The target was a bacterial toxin of the RelE/ParE family, from a type II toxin-antitoxin system. The binding site combined a stretch of strand near its amino terminus with the neighboring helices.

The target sequence: MTYRLEFTARSKAQLGKLPKNAQVRLAERIAALADDPRPPGSRKIKGHSDCYRIRWGDYRIVYTIVDKDLVVLVVCAGHRREVYERLASMEPTIRQLRREELD

The starting minibinder, 66 residues forming two helices joined by a loop: MLKIIEALQAIAIKALRKFLRYLRERSKGEGGEGESEEGRKIVTAGMMIIIRISDLLERLRREEEE

Computed backbone of the complex, before any changes:
Amino acid sequence: MTYRLEFTARSKAQLGKLPKNAQVRLAERIAALADDPRPPGSRKIKGHSDCYRIRWGDYRIVYTIVDKDLVVLVVCAGHRREVYERLASMEPTIRQLRREELD
Amino acid sequence: MLKIIEALQAIAIKALRKFLRYLRERSKGEGGEGESEEGRKIVTAGMMIIIRISDLLERLRREEEE
Repeated sequence: MTYRLEFTARSKAQLGKLPKNAQVRLAERIAALADDPRPPGSRKIKGHSDCYRIRWGDYRIVYTIVDKDLVVLVVCAGHRREVYERLASMEPTIRQLRREELD
Repeated sequence: MLKIIEALQAIAIKALRKFLRYLRERSKGEGGEGESEEGRKIVTAGMMIIIRISDLLERLRREEEE
């Protein structure tokens, strides 16, 4: 079963700003989410709308899963010190996008 | 149309994953510059293709709402 990958505008910009080696390693992990959205090493982030994170080094990718529509939405990316603040600022946007995917 | 484009993204994802597996196997065998600049550029381009397909799907979905 294969999930579709979607990206917020913010996540696209943030991925491009990461160091090149981090981009490669995180791209590997992002692509693998299509086949398994909850792989070993992923963790659910408590207190957020079904958000998970995967990591490489000091960098994180935050995504949400819409199992009903088989969608993985990449929400934001960045350094471990910054990414959770970015997630908090996006909570209303995530709820809206998840509602659109459910229809 | 949307299902065809969704299938194209799945194909692009599978291709990128195969290329990444190839890079990992080369890295083990060489031990040195396993992730060459050329390999990094190809991965970045592959991810950009996946993202561009995502953008197209979003736009087509919005056009159907009109």

Every structure and binding outcome here was computed, and none was measured in an experiment. Each step altered the running best, initially this starting design, and was compared with it.

## Step 1: Q9E

Following Q9E, the binder was predicted to bind far less tightly. Gln9, in its first helix, had rested against the target's Leu5 and hydrogen-bonded to that residue's backbone. With glutamate, the complex could not be modeled reliably. Glutamate has nearly the same shape, but it is charged and lacks the amide's hydrogen-bond donor, which probably made it a poor partner for the strand.

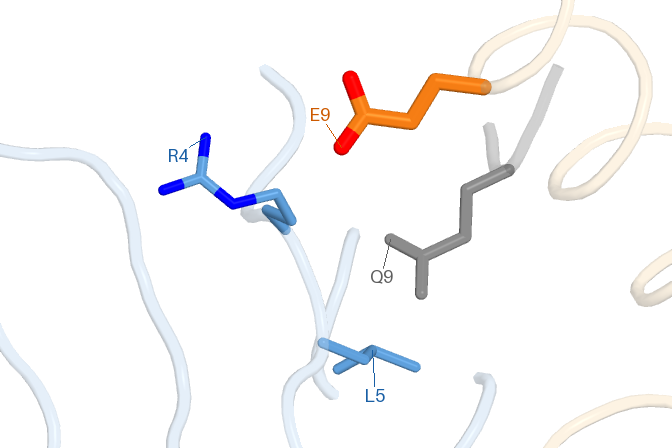
Q9E near the target's Arg4 and Leu5, with the old side chain in gray, the new one in orange and target residues in blue. Each close-up shows one of several predicted models, with close polar atoms joined by dashes; the discussion ignores those that don't recur across predictions.

## Step 2: E6K, Q9F, I51L

Together, E6K, Q9F and I51L made predicted binding far worse. The binder's Glu6 had formed a salt bridge with the target's Arg4, Gln9 had held the strand, and Ile51 had touched the target's Phe7 and Lys12. No convincing arrangement emerged for the variant. Reversing a charge, removing a hydrogen-bonding group or reshaping a nonpolar contact could each have contributed.

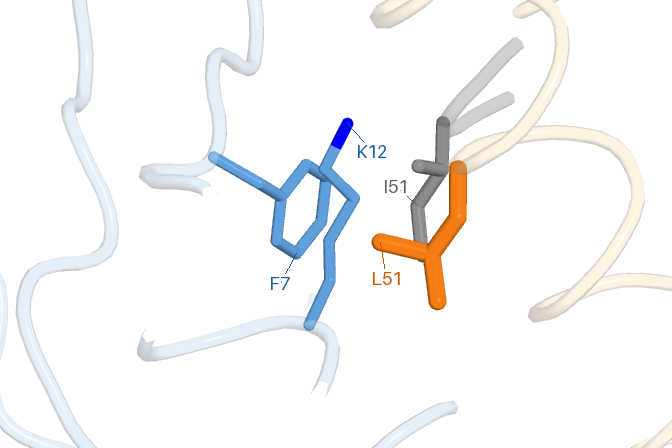
I51L beside the target's Phe7 and Lys12.

## Step 3: E35D

Introducing E35D gave no real shift in predicted binding. Glu35, in the binder's loop, had paired with the target's Arg25, and the shorter aspartate kept that salt bridge. Either acid seemed to serve, and the starting design remained the running best.

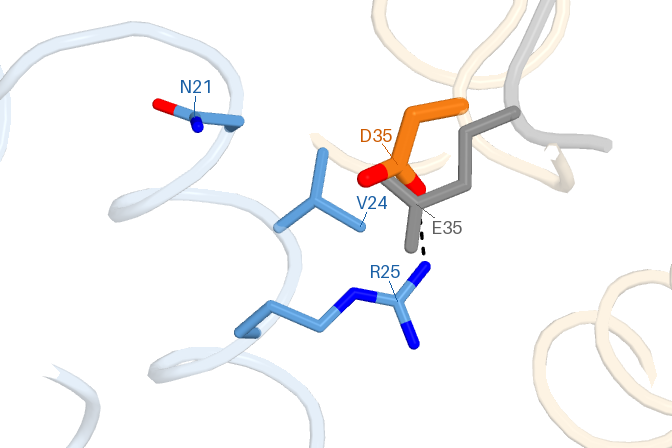
E35D near the target's Asn21, Val24 and Arg25.

## Step 4: M47R

The model said M47R greatly weakened the interface. Met47, in the binder's second helix, had lain against the target's Ala27 and Ile30. With arginine, the binder's placement became uncertain, probably because this nonpolar patch could not compensate for burying a charge.

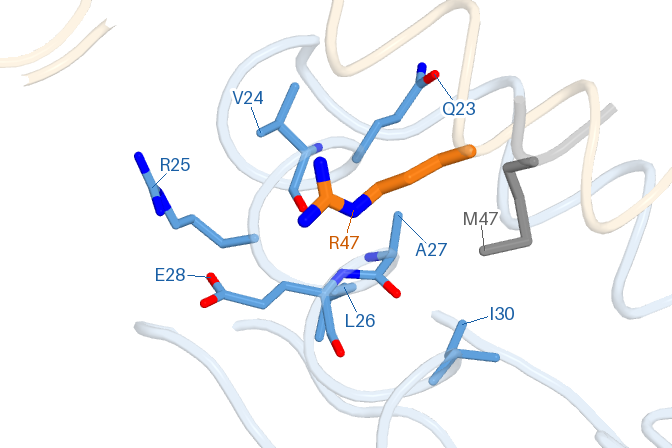
M47R laid onto the earlier design's pose, near target residues including Ala27 and Ile30.

## Step 5: R24L

The modeled complex suggested that R24L loosened binding. Arg24, in the binder's first helix, had formed a salt bridge with the target's Glu28, whereas leucine simply leaned on Arg25 and Glu28. Elsewhere, the binder's Ser54 gained a hydrogen bond to the target's Leu5 backbone, while Gln9 stopped packing against Leu5. A greasy side chain may have suited its charged neighbors poorly, though these other shifts clouded the cause.

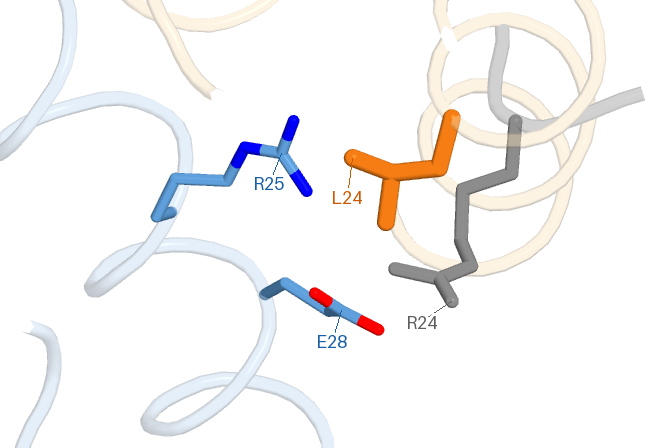
R24L beside the target's Arg25 and Glu28.

## Step 6: R24A, E35K, I51V

With R24A, E35K and I51V, the binder was expected to hold the target less tightly. Its salt bridges to the target's Glu28 and Arg25 disappeared, and neither Ala24 nor Lys35 found a lasting partner. Val51 still reached the target's Phe7 and Lys12, and the binder's Ile50 picked up Leu5. The lost charge pairs were plausible causes, but no change was isolated.

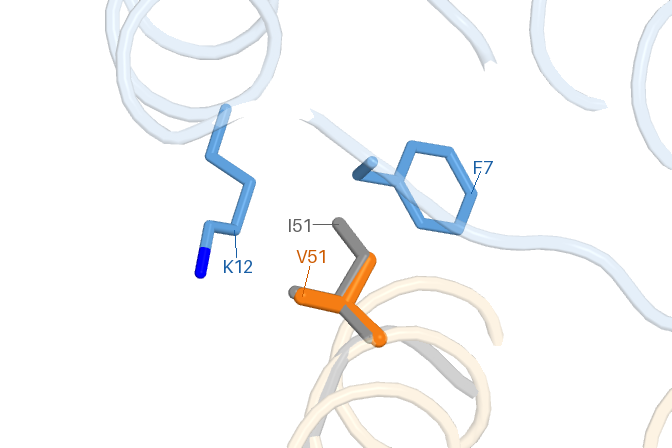
I51V beside the target's Phe7 and Lys12.

## Step 7: I13S

I13S made the binder far worse in the prediction. Ile13, in the first helix, had nestled among the target's Leu5, Ala31 and Ala34, where strand met helix. The serine variant had no dependable binding mode. A small polar side chain presumably left that hydrophobic hollow unfilled.

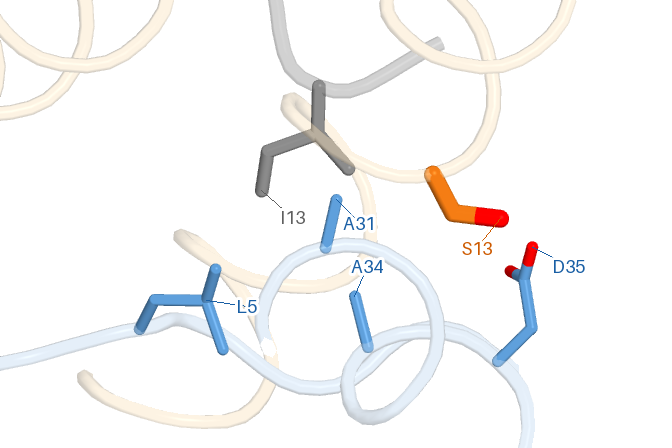
I13S laid onto the earlier design's pose, near the target's Leu5, Ala31, Ala34 and Asp35.

## Step 8: T44I, M47F

Introducing T44I and M47F brought an improvement in predicted binding. In the binder's second helix, Thr44 had only grazed the target's Gln23, while isoleucine settled against Lys20, Gln23 and Val24. Phe47 kept methionine's contacts with Ala27 and Ile30 and also reached the target's Phe7 and Leu15. The binder's Glu6 stopped packing against Arg4.

Fuller nonpolar coverage probably explained the gain, although neither change could be credited alone. Both entered the running best.

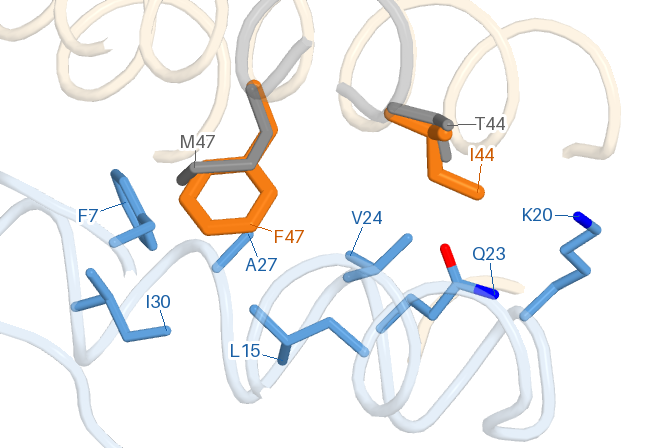
T44I and M47F among the target's Phe7, Leu15, Lys20, Gln23, Val24, Ala27 and Ile30.

## Step 9: L57Y

According to the model, L57Y strengthened the interface. Leu57, late in the binder's second helix, had scarcely reached the target's Arg4, and tyrosine lay against it. Aromatic rings often sit well against arginine's flat, charged end. That benefit apparently outweighed the binder's Ser54 losing touch with Phe7 and its Glu58 approaching the target's like-charged Glu6. Tyr57 was carried forward.

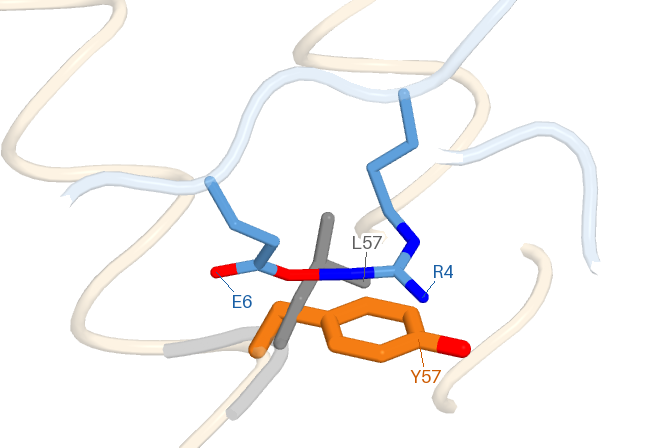
L57Y near the target's Arg4 and Glu6.

## Step 10: R17Y, E35D, I44L

The modeled complex indicated that R17Y, E35D and I44L loosened binding. Arg17, in the binder's first helix, had covered the target's Ala31 and Ala32 and paired with Asp35. Tyrosine retained only Ala32. The binder's own Asp35 now hardly met the target's Arg25, while Leu44 kept isoleucine's partners. Since E35D alone had been neutral earlier, losing Arg17 was the leading suspect, though an unproven one.

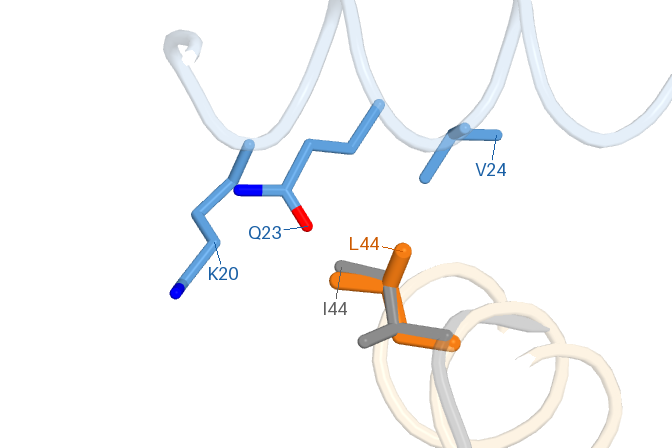
I44L beside the target's Lys20, Gln23 and Val24.

## Step 11: I51K

Following I51K, predicted binding was far weaker, with no trustworthy placement of the binder. Ile51 had sat against the target's Phe7 and Lys12. Lysine would have put a positive charge beside both a nonpolar ring and another lysine, a likely mismatch on each side.

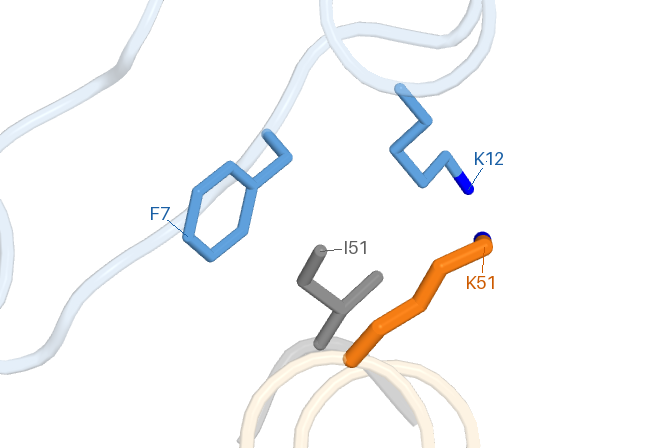
I51K laid onto the earlier design's pose, beside the target's Phe7 and Lys12.

## Step 12: K41D, R61K, E63L

K41D, R61K and E63L made the binder better in the prediction. Lys41, in the second helix, had lacked a stable partner, but aspartate formed a salt bridge with the target's Lys20. The binder's Glu37 also paired with Lys20, while Arg40 lost contact with it. Lys61 gave up the salt bridge and other contacts that Arg61 had by then made with the target's Glu101. Position 63 had no persistent contact before or after.

The acids around Lys20 offered the likeliest explanation, but the changes were tested only as a group. All three joined the running best.

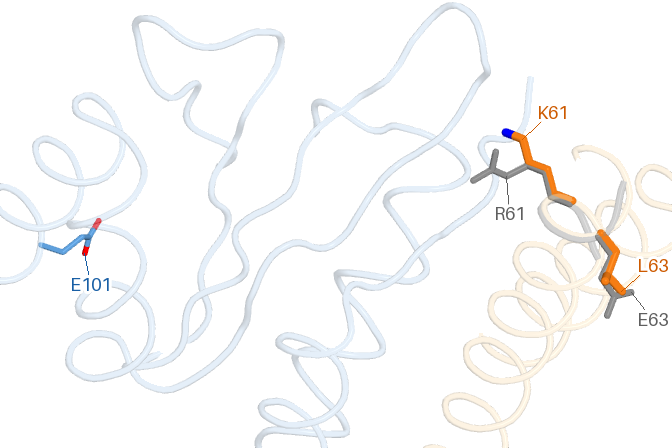
R61K and E63L, shown with the target's Glu101.

## Step 13: F47H

Introducing F47H produced a steep decline in predicted binding. The binder's Phe47 had spanned the target's Phe7, Leu15, Ala27 and Ile30, and with histidine the model found no reliable fit. Histidine is aromatic, but smaller and more polar. Like the arginine result, this suggested that the pocket needed a hydrophobic occupant.

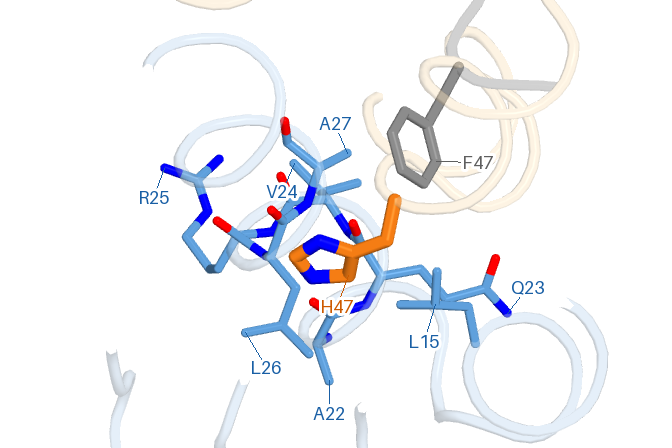
F47H laid onto the earlier design's pose, near target residues including Leu15, Gln23 and Ala27.

## Step 14: R24E, R40Q, E58N

The model said R24E, R40Q and E58N left the interface about as strong as before. The binder's Glu24 lost arginine's salt bridge to Glu28, but also its unfavorable closeness to Arg25. Gln40 still touched the target's Val24, Asn58 removed the like-charge pairing with the target's Glu6, and Ser54 hydrogen-bonded to the Leu5 backbone.

Gains and losses may have canceled. The Arg24 salt bridge thus appeared dispensable here, cautioning against blaming it alone for the earlier declines. None of these changes was kept.

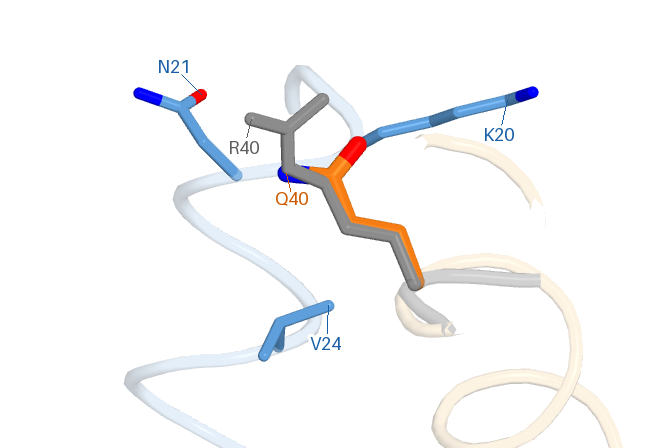
R40Q near the target's Lys20, Asn21 and Val24.

## Step 15: G34N, E58N

The modeled complex suggested that G34N and E58N did not appreciably change binding. Position 34, in the binder's loop, had no regular partner either way. Asn58 replaced the like-charge pairing with a hydrogen bond to the target's Glu6. The binder's Glu6 and Ser54 regained contact with Arg4 and Phe7, respectively, and Lys61 hydrogen-bonded to the target's Glu100 backbone. These favorable-looking contacts did not explain the flat result, and the running best stood.

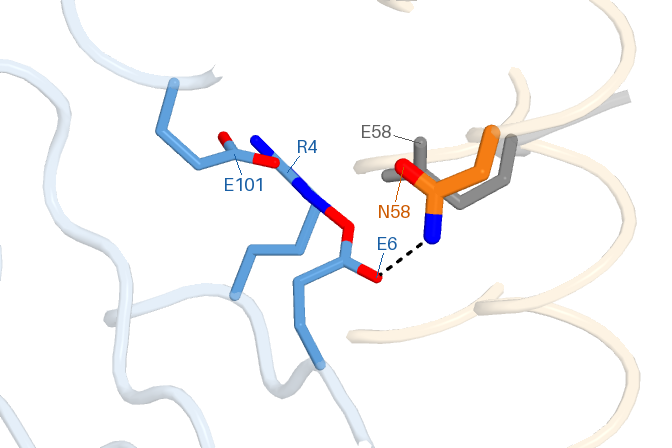
E58N near the target's Arg4, Glu6 and Glu101.

## Step 16: L20Y

Following L20Y, the binder was predicted to bind about as tightly as the running best. Like Leu20 in the first helix, tyrosine rested on the target's Glu28, and it added a hydrogen bond to Arg25. The binder's Arg17 also gained a salt bridge with Glu28. Such polar contacts may have offered little over contact with water. The change was not retained.

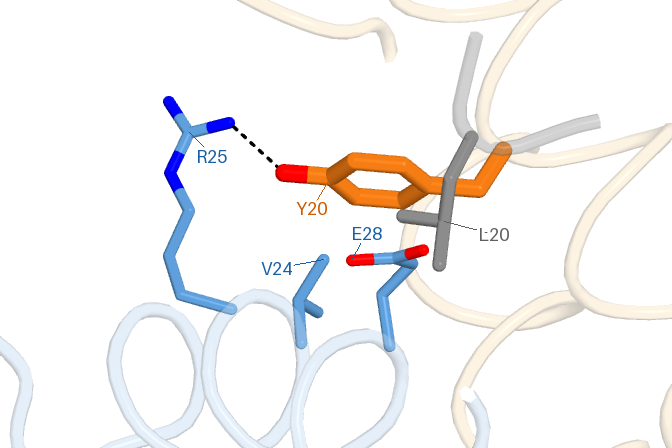
L20Y near the target's Val24, Arg25 and Glu28.

## The resulting design and its target

The overall best came from step 12 and carried K41D, T44I, M47F, L57Y, R61K and E63L. It was predicted to bind far better than the start, with a confidently modeled interface.

Its sequence: MLKIIEALQAIAIKALRKFLRYLRERSKGEGGEGESEEGRDIVIAGFMIIIRISDLYERLKRLEEE

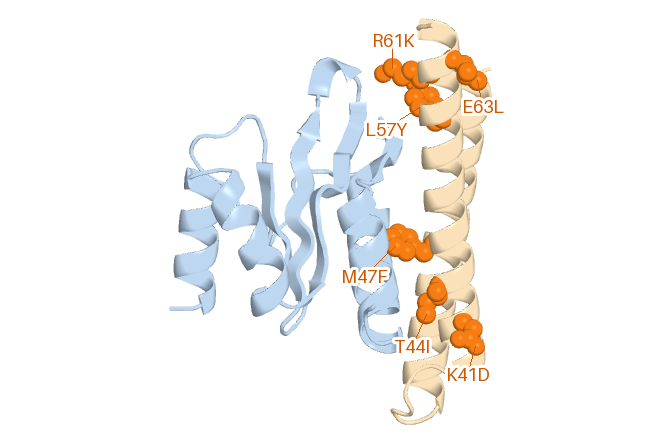
The final complex, with the target in pale blue, the binder in pale orange and side chains that differ from the start as orange spheres.

The predictions favored a hydrophobic center: binder Ile13 among the target's Leu5, Ala31 and Ala34, Phe47 over Phe7, Leu15, Ala27 and Ile30, and Ile51 against Phe7 and Lys12. Ile44 extended that surface toward Val24, with support that came only jointly with Phe47. Along the target's strand, they favored a neutral amide at binder position 9 for the Leu5 backbone and an aromatic ring at 57 for Arg4.

Around the rim, with less certain evidence, they favored binder Arg17 facing the target's Asp35 and acids at 37 and 41 facing Lys20. Binder positions 20, 34, 40 and 58 tolerated the replacements tried, and 24 gave mixed results. The things to avoid were polar or charged side chains at 13, 47 and 51, and the loss of glutamine at 9. Extra hydrogen bonds at the edges did not, by themselves, promise tighter predicted binding.